Designing a minibinder against ribosomal protein uL6

The target was uL6, a protein of the large ribosomal subunit. The site spanned two helices and neighbouring strands and loops, mixing aromatic and aliphatic side chains with charged ones, especially lysines.

Target sequence: MKVEKLEDKTSIPEGVNLSYEGGIVKVTGPKGEVTKKMFYPGMKIEVTDGEVVISYEKATKREKKMIFTYTAHIKNMFKGVTEGHKYELKICSGHFPMNVAVSGDTLTVKNFIGEKVPRTLKLKNGVDVKVNGDIIIVENINKELAAQTAADIETITKRKGFDTRIFQDGIYIISKDGKSMGN

Starting binder, 64 residues: EEYPFFDADGNPISPEEYLLLELLYLAYLDDGEDGEEFQEILELFDDEEDGRQAFERFRRQRER

A model of the two together, with the target as the first chain:
């Protein structure tokens, strides 16, 4: 049941190079370069005919899990160096108009539900955060940084409540990595 | 740059488990714990309850 070769192939996007040396995957593309350590004894990561091929002889459930994991991370790295990872958030205000601004490495939310003390978030280095009207745009070549930054911003105005689909005052993600959430 | 992560006993987790937990965390950030992708990745753990506990520790250390 667990003694067979497993193999997964993923196409490398145009304009992208992937190399694997010393257990480190390096992906280079138009927007830059990202690296991630992917070492597992006996696992082969090879580039052939424009594809990255991840394989293991005599694979078990553990190696199947690792192949899936490496493939998913590599796909995120491919998107990062080609399109970038982009998240959009909506500033939703009712009675108390929110003022959201970025100054240096700090995002500041003023007048959230009338609060006199601004809420602040220190932004991670290298993440591009811009406020355009009532839309906040978060971009980074690294998916983890982009996603975490968007989540941190959404959390600034998080309130306790059991409302699932009704917008309330706050900052909410409306587009995740290029996919619109519908509103 | 490096964000060490530790299991319940205070030992560094393996690089393999780190990458799996990172994927699970990304799925959580995109769709929450009720999302299909989160649940699919969670099923890769031998024991889903252990996976949930490891994820909870991972999330808390990230949110520090």
């Amino acid at each position: 049941m667990k003694v067979e070769k497993l193999e997964d192939k993923t196409s490398i996007p145009e304009g992208v190079n992937l190399s694997y040396e010393g257990g480190i995957v390096k992906v280079t593309g138009p927007k830059g370069e990202v690296t991630k350590k992917m070492f597992y004894p006996g696992m082969k990561i090879e580039v052939t005919d424009g594809e990255v091929v991840i394989s293991y002889e005599k694979a078990t459930k553990r190696e199947k899990k690792m192949i899936f994991t490496y493939t998913a991370h590599i796909k995120n790295m491919f998107k990062g160096v080609t399109e970038g990872h982009k998240y959009e958030l909506k500033i939703c205000s009712g009675h108390f108009p929110m003022n959201v601004a970025v100054s240096g490495d700090t995002l500041t939310v003023k007048n959230f539900i009338g609060e006199k003390v601004p809420r602040t978030l220190k932004l991670k280095n290298g993440v591009d955060v811009k406020v355009n009207g009532d839309i906040i745009i978060v971009e980074n070549i690294n998916k983890e940084l982009a996603a975490q930054t968007a989540a941190d911003i959404e959390t600034i105005t998080k309130r306790k409540g059991f409302d699932t689909r009704i917008f309330q005052d706050g900052i909410y993600i409306i587009s995740k990595d290029g996919k619109s959430m519908g509103n | 740059e490096e964000y060490p992560f530790f299991d319940a006993d205070g030992n560094p987790i393996s690089p393999e488990e780190y990458l799996l937990l990172e994927l699970l965390y990304l799925a959580y950030l995109d769709d929450g714990e009720d999302g299909e992708e989160f649940q699919e990745i969670l099923e890769l753990f031998d024991d889903e309850e252990d996976g949930r506990q490891a994820f909870e520790r991972f999330r808390r250390q990230r949110e520090r």

All structures and binding effects described here were computed rather than measured. Each variant was made by editing the working design, the best binder up to that point, and was compared with it.

1. p.Glu16Asp/p.Leu26Asp/p.Gln53Glu/p.Arg62Leu was predicted to weaken binding greatly. Binder Glu16 had rested against target Tyr40 and Met66, and binder Leu26 against target Lys143 and Glu144. The variant could not be placed reliably. A carboxylate near target Glu144 may have been repelled, but no edit was isolated.

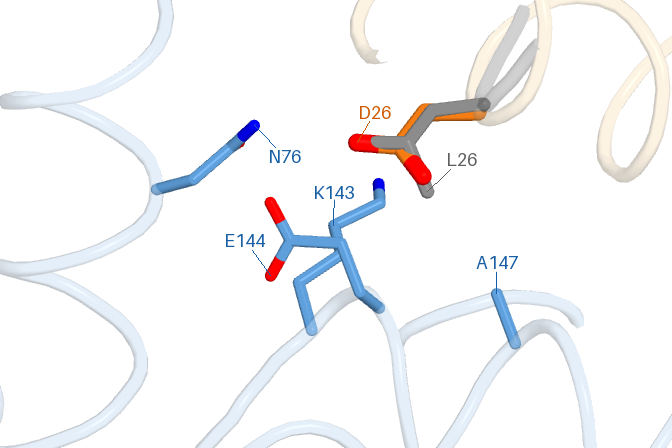
p.Leu26Asp overlaid on the earlier pose, with the old side chain gray, the new one orange, and target Asn76, Lys143, Glu144 and Ala147 blue. The close-ups each come from a single predicted structure, whose polar contacts are dashed; a bond that most other predictions lack is treated as absent in the text.

2. With p.Leu19Met/p.Leu26Arg/p.Asp30Lys/p.Leu44Asp, predicted affinity decreased sharply. No dependable pose emerged. All three leucines had touched the target, and binder Asp30 had formed a salt bridge with target Lys143. Reversing that charge and putting charges at two packing positions were plausible causes.

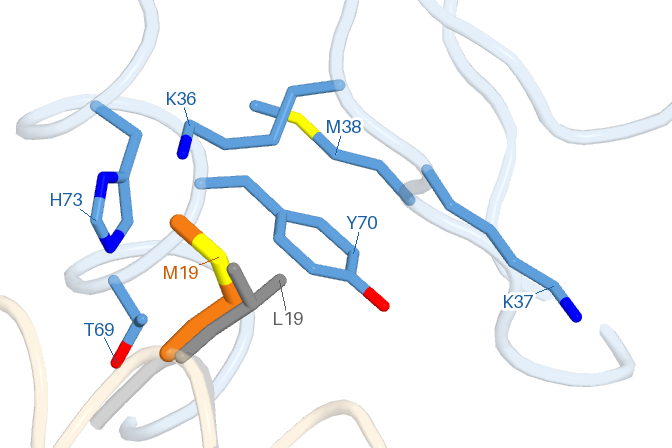
p.Leu19Met overlaid on the earlier pose, near target Lys36, Met38, Tyr70 and His73.

3. p.Leu26His was expected to hurt binding. Histidine met target Lys143 and Glu144 as leucine had, while binder Ile41 lost contact with target Phe68. A flat, polar ring perhaps fitted the aliphatic stems of those charged residues less well.

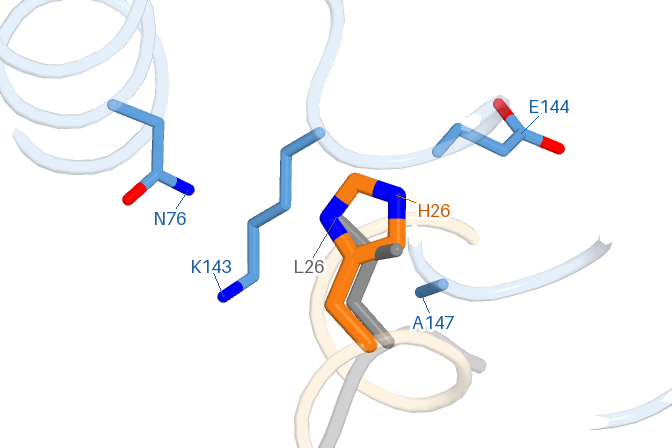
p.Leu26His beside target Asn76, Lys143, Glu144 and Ala147.

4. p.Leu20Phe/p.Leu23Ala/p.Gln53Glu/p.Arg62Leu was predicted to be deleterious. Binder Leu23 had nestled among target Phe68, Thr69, Ala72 and His73, whereas alanine reached only His73. Binder position 20 kept its contact with target Lys65, so lost packing at 23 seemed the likeliest cause, though it was not tested alone.

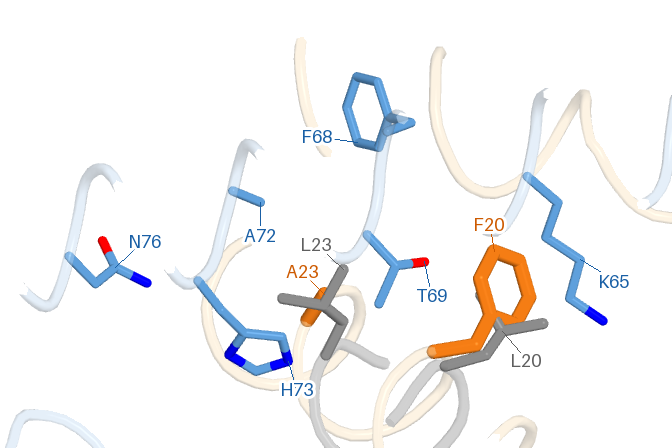
p.Leu23Ala/p.Leu20Phe with target Lys65, Phe68, Thr69, Ala72 and His73.

5. The p.Leu20Phe/p.Leu26Asp/p.Leu29Phe/p.Leu44Phe variant was predicted to bind more weakly. Binder Asp26 only grazed target Lys143, and binder Phe29 lost leucine's packing against target Ala147 and its backbone hydrogen bond to target Lys176. Binder Phe44 additionally reached target Lys64, but any benefit was apparently outweighed.

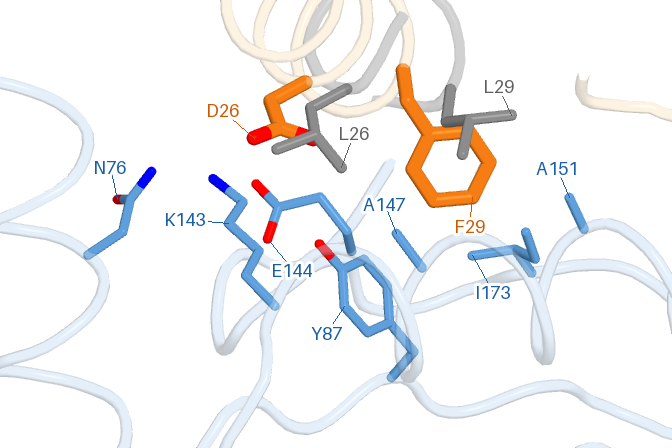
p.Leu29Phe/p.Leu26Asp near target Tyr87, Lys143, Glu144 and Ala147.

6. p.Leu20Thr/p.Leu23Lys/p.Ile41Val/p.Leu44Glu was predicted to be strongly deleterious. The original side chains had together covered the target helix around Lys65 and Phe68. Shrinking or charging them probably dismantled that hydrophobic cover, although the variant's placement was too uncertain to tell.

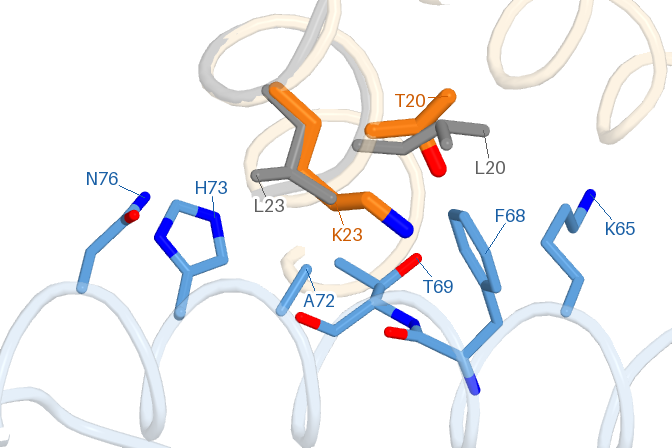
p.Leu23Lys/p.Leu20Thr overlaid on the earlier pose, beside target Lys65, Phe68, Thr69 and His73.

7. p.Leu26Ile was predicted to strengthen binding and entered the working design. Isoleucine kept leucine's contacts with target Lys143 and Glu144. The latter lost its packing with binder Glu22 but gained packing from binder Tyr25 and a salt bridge from binder Arg62, while binder Leu29 reached target Gln148. Branching nearer the backbone may have helped these neighbours settle.

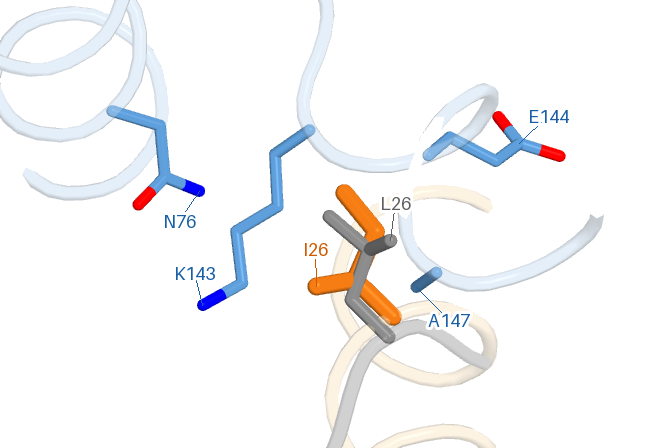
p.Leu26Ile beside target Asn76, Lys143, Glu144 and Ala147.

8. Predicted affinity decreased with p.Glu22Trp. Binder Glu22 had formed a salt bridge with target Lys36 and leaned on target His73. Tryptophan traded both for packing against target Glu144, suggesting that they were worth more than relief from the like charge of Glu144.

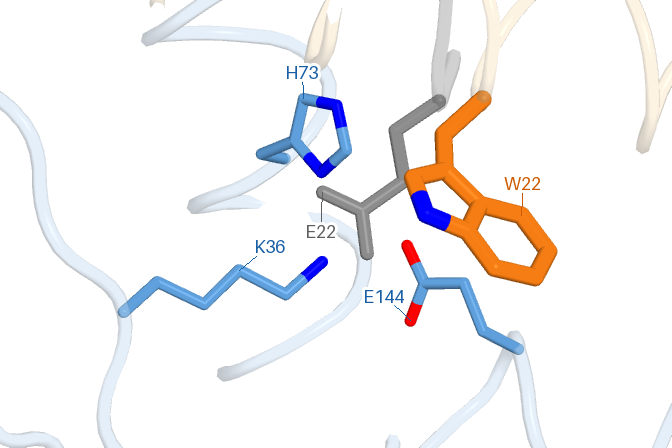
p.Glu22Trp among target Lys36, His73 and Glu144.

9. p.Pro15Leu/p.Leu20His was predicted to be beneficial, and both edits were kept. Proline had made no lasting contact, whereas binder Leu15 lay against target Lys37 and Phe39. Binder His20 retained contact with target Lys65, added Met66 and hydrogen-bonded to Thr69. The wider hydrophobic footprint, the new bond or both could have been responsible.

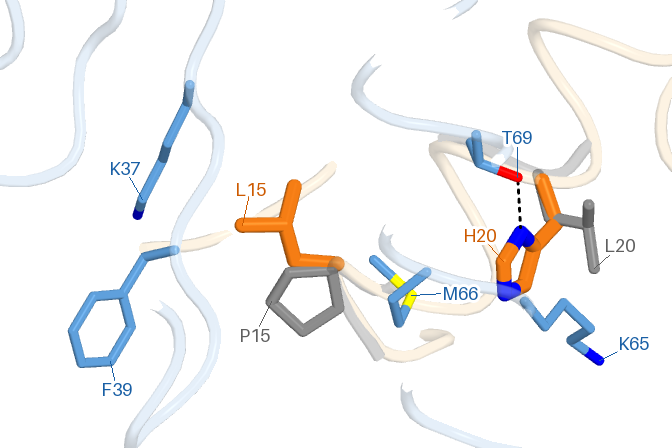
p.Leu20His/p.Pro15Leu with target Lys37, Phe39, Lys65, Met66 and Thr69.

10. p.Glu63Arg was predicted to be roughly neutral and was not kept. Glutamate had merely brushed target Gln148, and arginine found no steady partner, consistent with a peripheral position where charge mattered little.

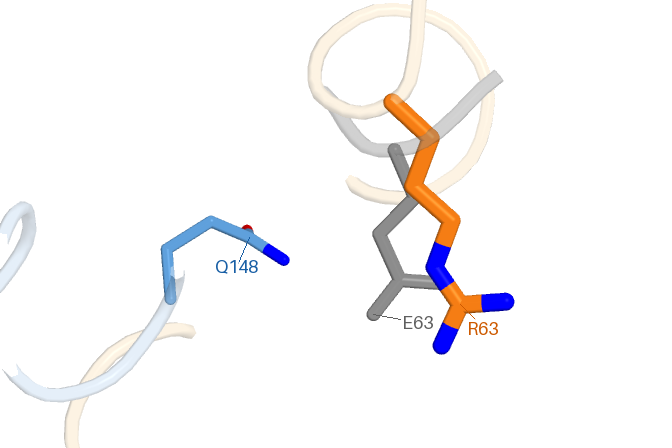
p.Glu63Arg with target Gln148.

11. p.Leu15Ser/p.Leu44Ser was expected to hurt binding. Binder position 15 lost target Phe39, and binder position 44 lost target Phe68, though each still touched a lysine. Small, polar serines presumably could not cover the aromatic rings as the leucines had.

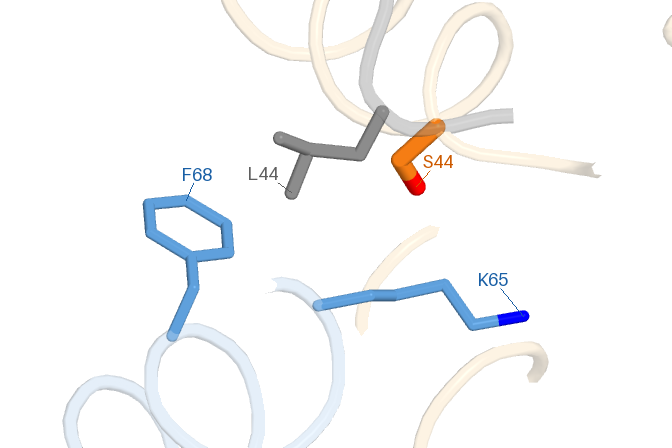
p.Leu44Ser beside target Lys65 and Phe68.

12. For p.Ile26Glu, predicted affinity decreased steeply. Glutamate kept isoleucine's packing partners and even hydrogen-bonded to target Asn76, but it brought negative charge close to target Glu144. Repulsion and the cost of stripping water from a carboxylate probably outweighed the added bond.

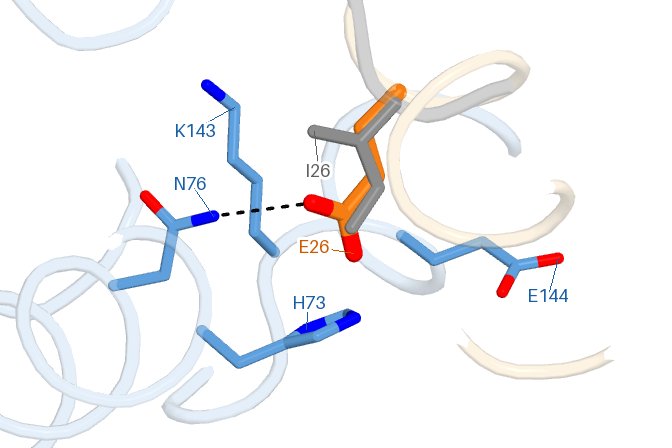
p.Ile26Glu among target His73, Asn76, Lys143 and Glu144.

13. The p.Phe5Tyr/p.Leu44Phe/p.Asp50Glu/p.Glu56Arg variant was predicted to bind more tightly and became the working design. Binder Phe44 kept leucine's contacts with target Lys65 and Phe68 and extended to Lys64. The other edited positions had no stable target contacts, making the larger ring the likeliest contributor. However, it was never isolated, and it had not rescued variant 5.

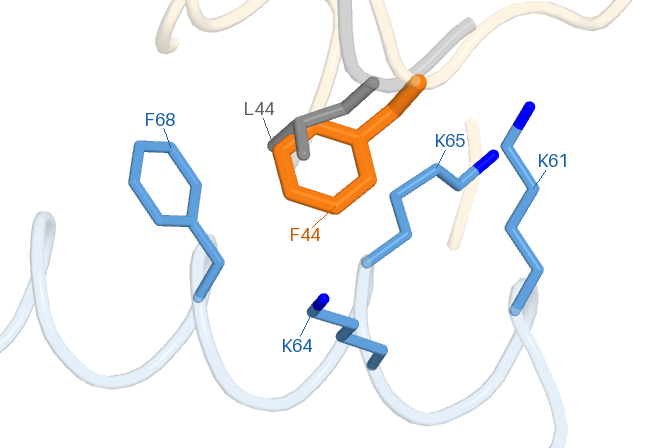
p.Leu44Phe beside target Lys61, Lys64, Lys65 and Phe68.

14. p.Glu16Gln/p.Asp31Pro was predicted to weaken binding severely. No trustworthy pose was found. Binder Glu16 had formed a salt bridge with target Arg62, which neutral glutamine could not preserve. Binder Asp31 had scarcely met target Lys176, but proline there may have distorted the binder's first helix.

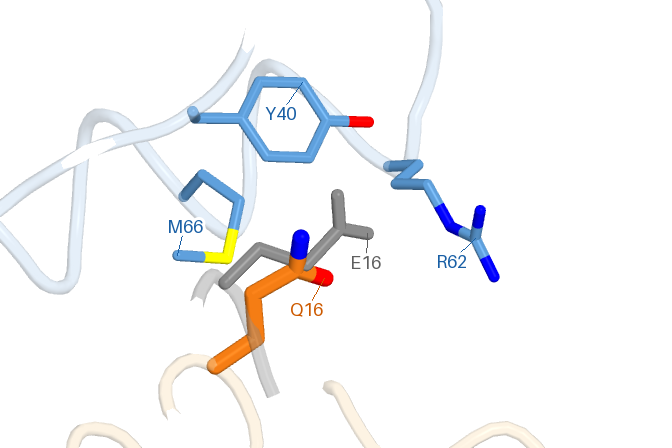
p.Glu16Gln with target Tyr40, Arg62 and Met66.

15. p.Tyr25Phe/p.Leu29Val/p.Phe44Gln/p.Phe45Val was predicted to be deleterious. Without its hydroxyl, binder position 25 touched target Gln148 but no longer hydrogen-bonded to it. Binder Val29 exchanged target Gln148 for Tyr87, and binder Gln44 lost target Lys64. Several small losses may have added up.

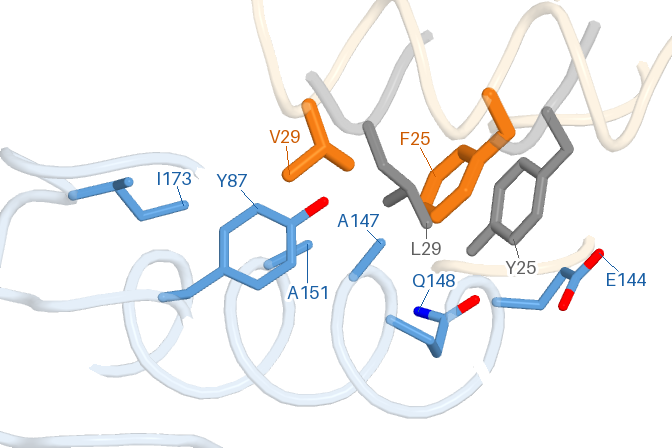
p.Leu29Val/p.Tyr25Phe near target Tyr87, Glu144, Ala147 and Gln148.

16. With p.Glu22Gln/p.Tyr25His, the binder was predicted to bind far more weakly. It lost the salt bridge to target Lys36 and the hydrogen bond to target Gln148. The pose shifted, carrying binder Leu15 from target Lys37 and Phe39 to target Tyr40 and Arg62. Those polar links had perhaps held the helix in register.

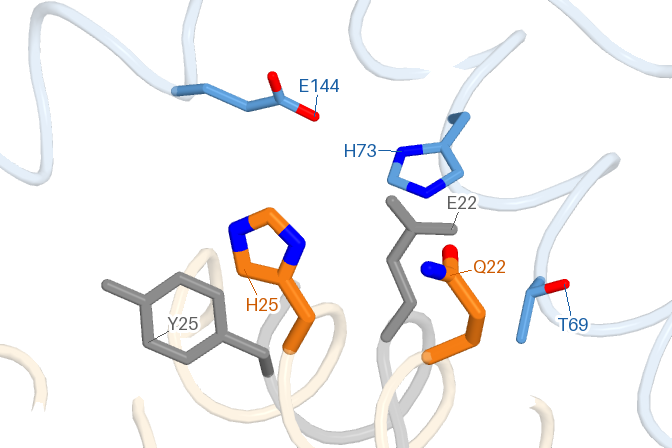
p.Glu22Gln/p.Tyr25His near target Thr69, His73 and Glu144, with the old binder overlaid on the new pose.

The best design was variant 13, carrying p.Phe5Tyr/p.Pro15Leu/p.Leu20His/p.Leu26Ile/p.Leu44Phe/p.Asp50Glu/p.Glu56Arg. It was predicted to bind far more tightly than the starting binder, through a confidently modelled interface.

Final sequence: EEYPYFDADGNPISLEEYLHLELLYIAYLDDGEDGEEFQEILEFFDDEEEGRQAFRRFRRQRER

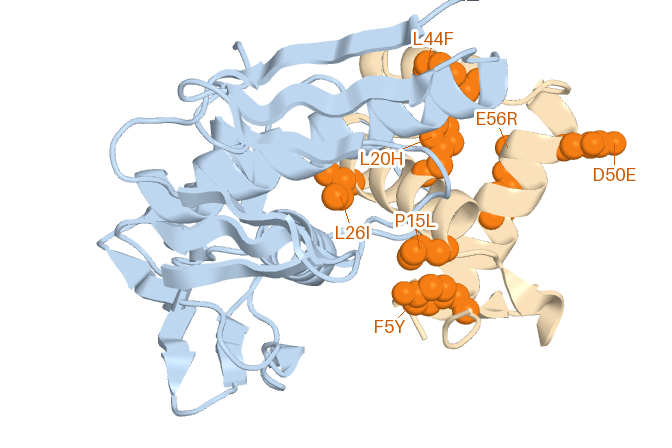
The final complex, with the target pale blue, the binder pale orange and side chains that differ from the start as orange spheres.

Overall, the predictions favored a first helix with a hydrophobic face: binder Leu15 against target Phe39, binder Leu19 against target Tyr70 and His73, binder Leu23 against target Phe68 and Ala72, and binder Leu29 against target Ala147. Binder position 26 did best with isoleucine, despite its charged neighbours. On the second helix, a large hydrophobic residue at 44 was favored for covering target Phe68.

The predictions also favored matched polar partners around that face. Acids at binder positions 16, 22 and 30 paired with target Arg62, Lys36 and Lys143, respectively, while binder His20 and Tyr25 hydrogen-bonded to target Thr69 and Gln148. They disfavored polar or charged residues at binder position 26, small or charged replacements for the hydrophobic anchors, loss of those acids, and possibly proline at 31. The preferences at 22 and 26 had support from single edits, while the rest were inferred from combined edits and modelled contacts.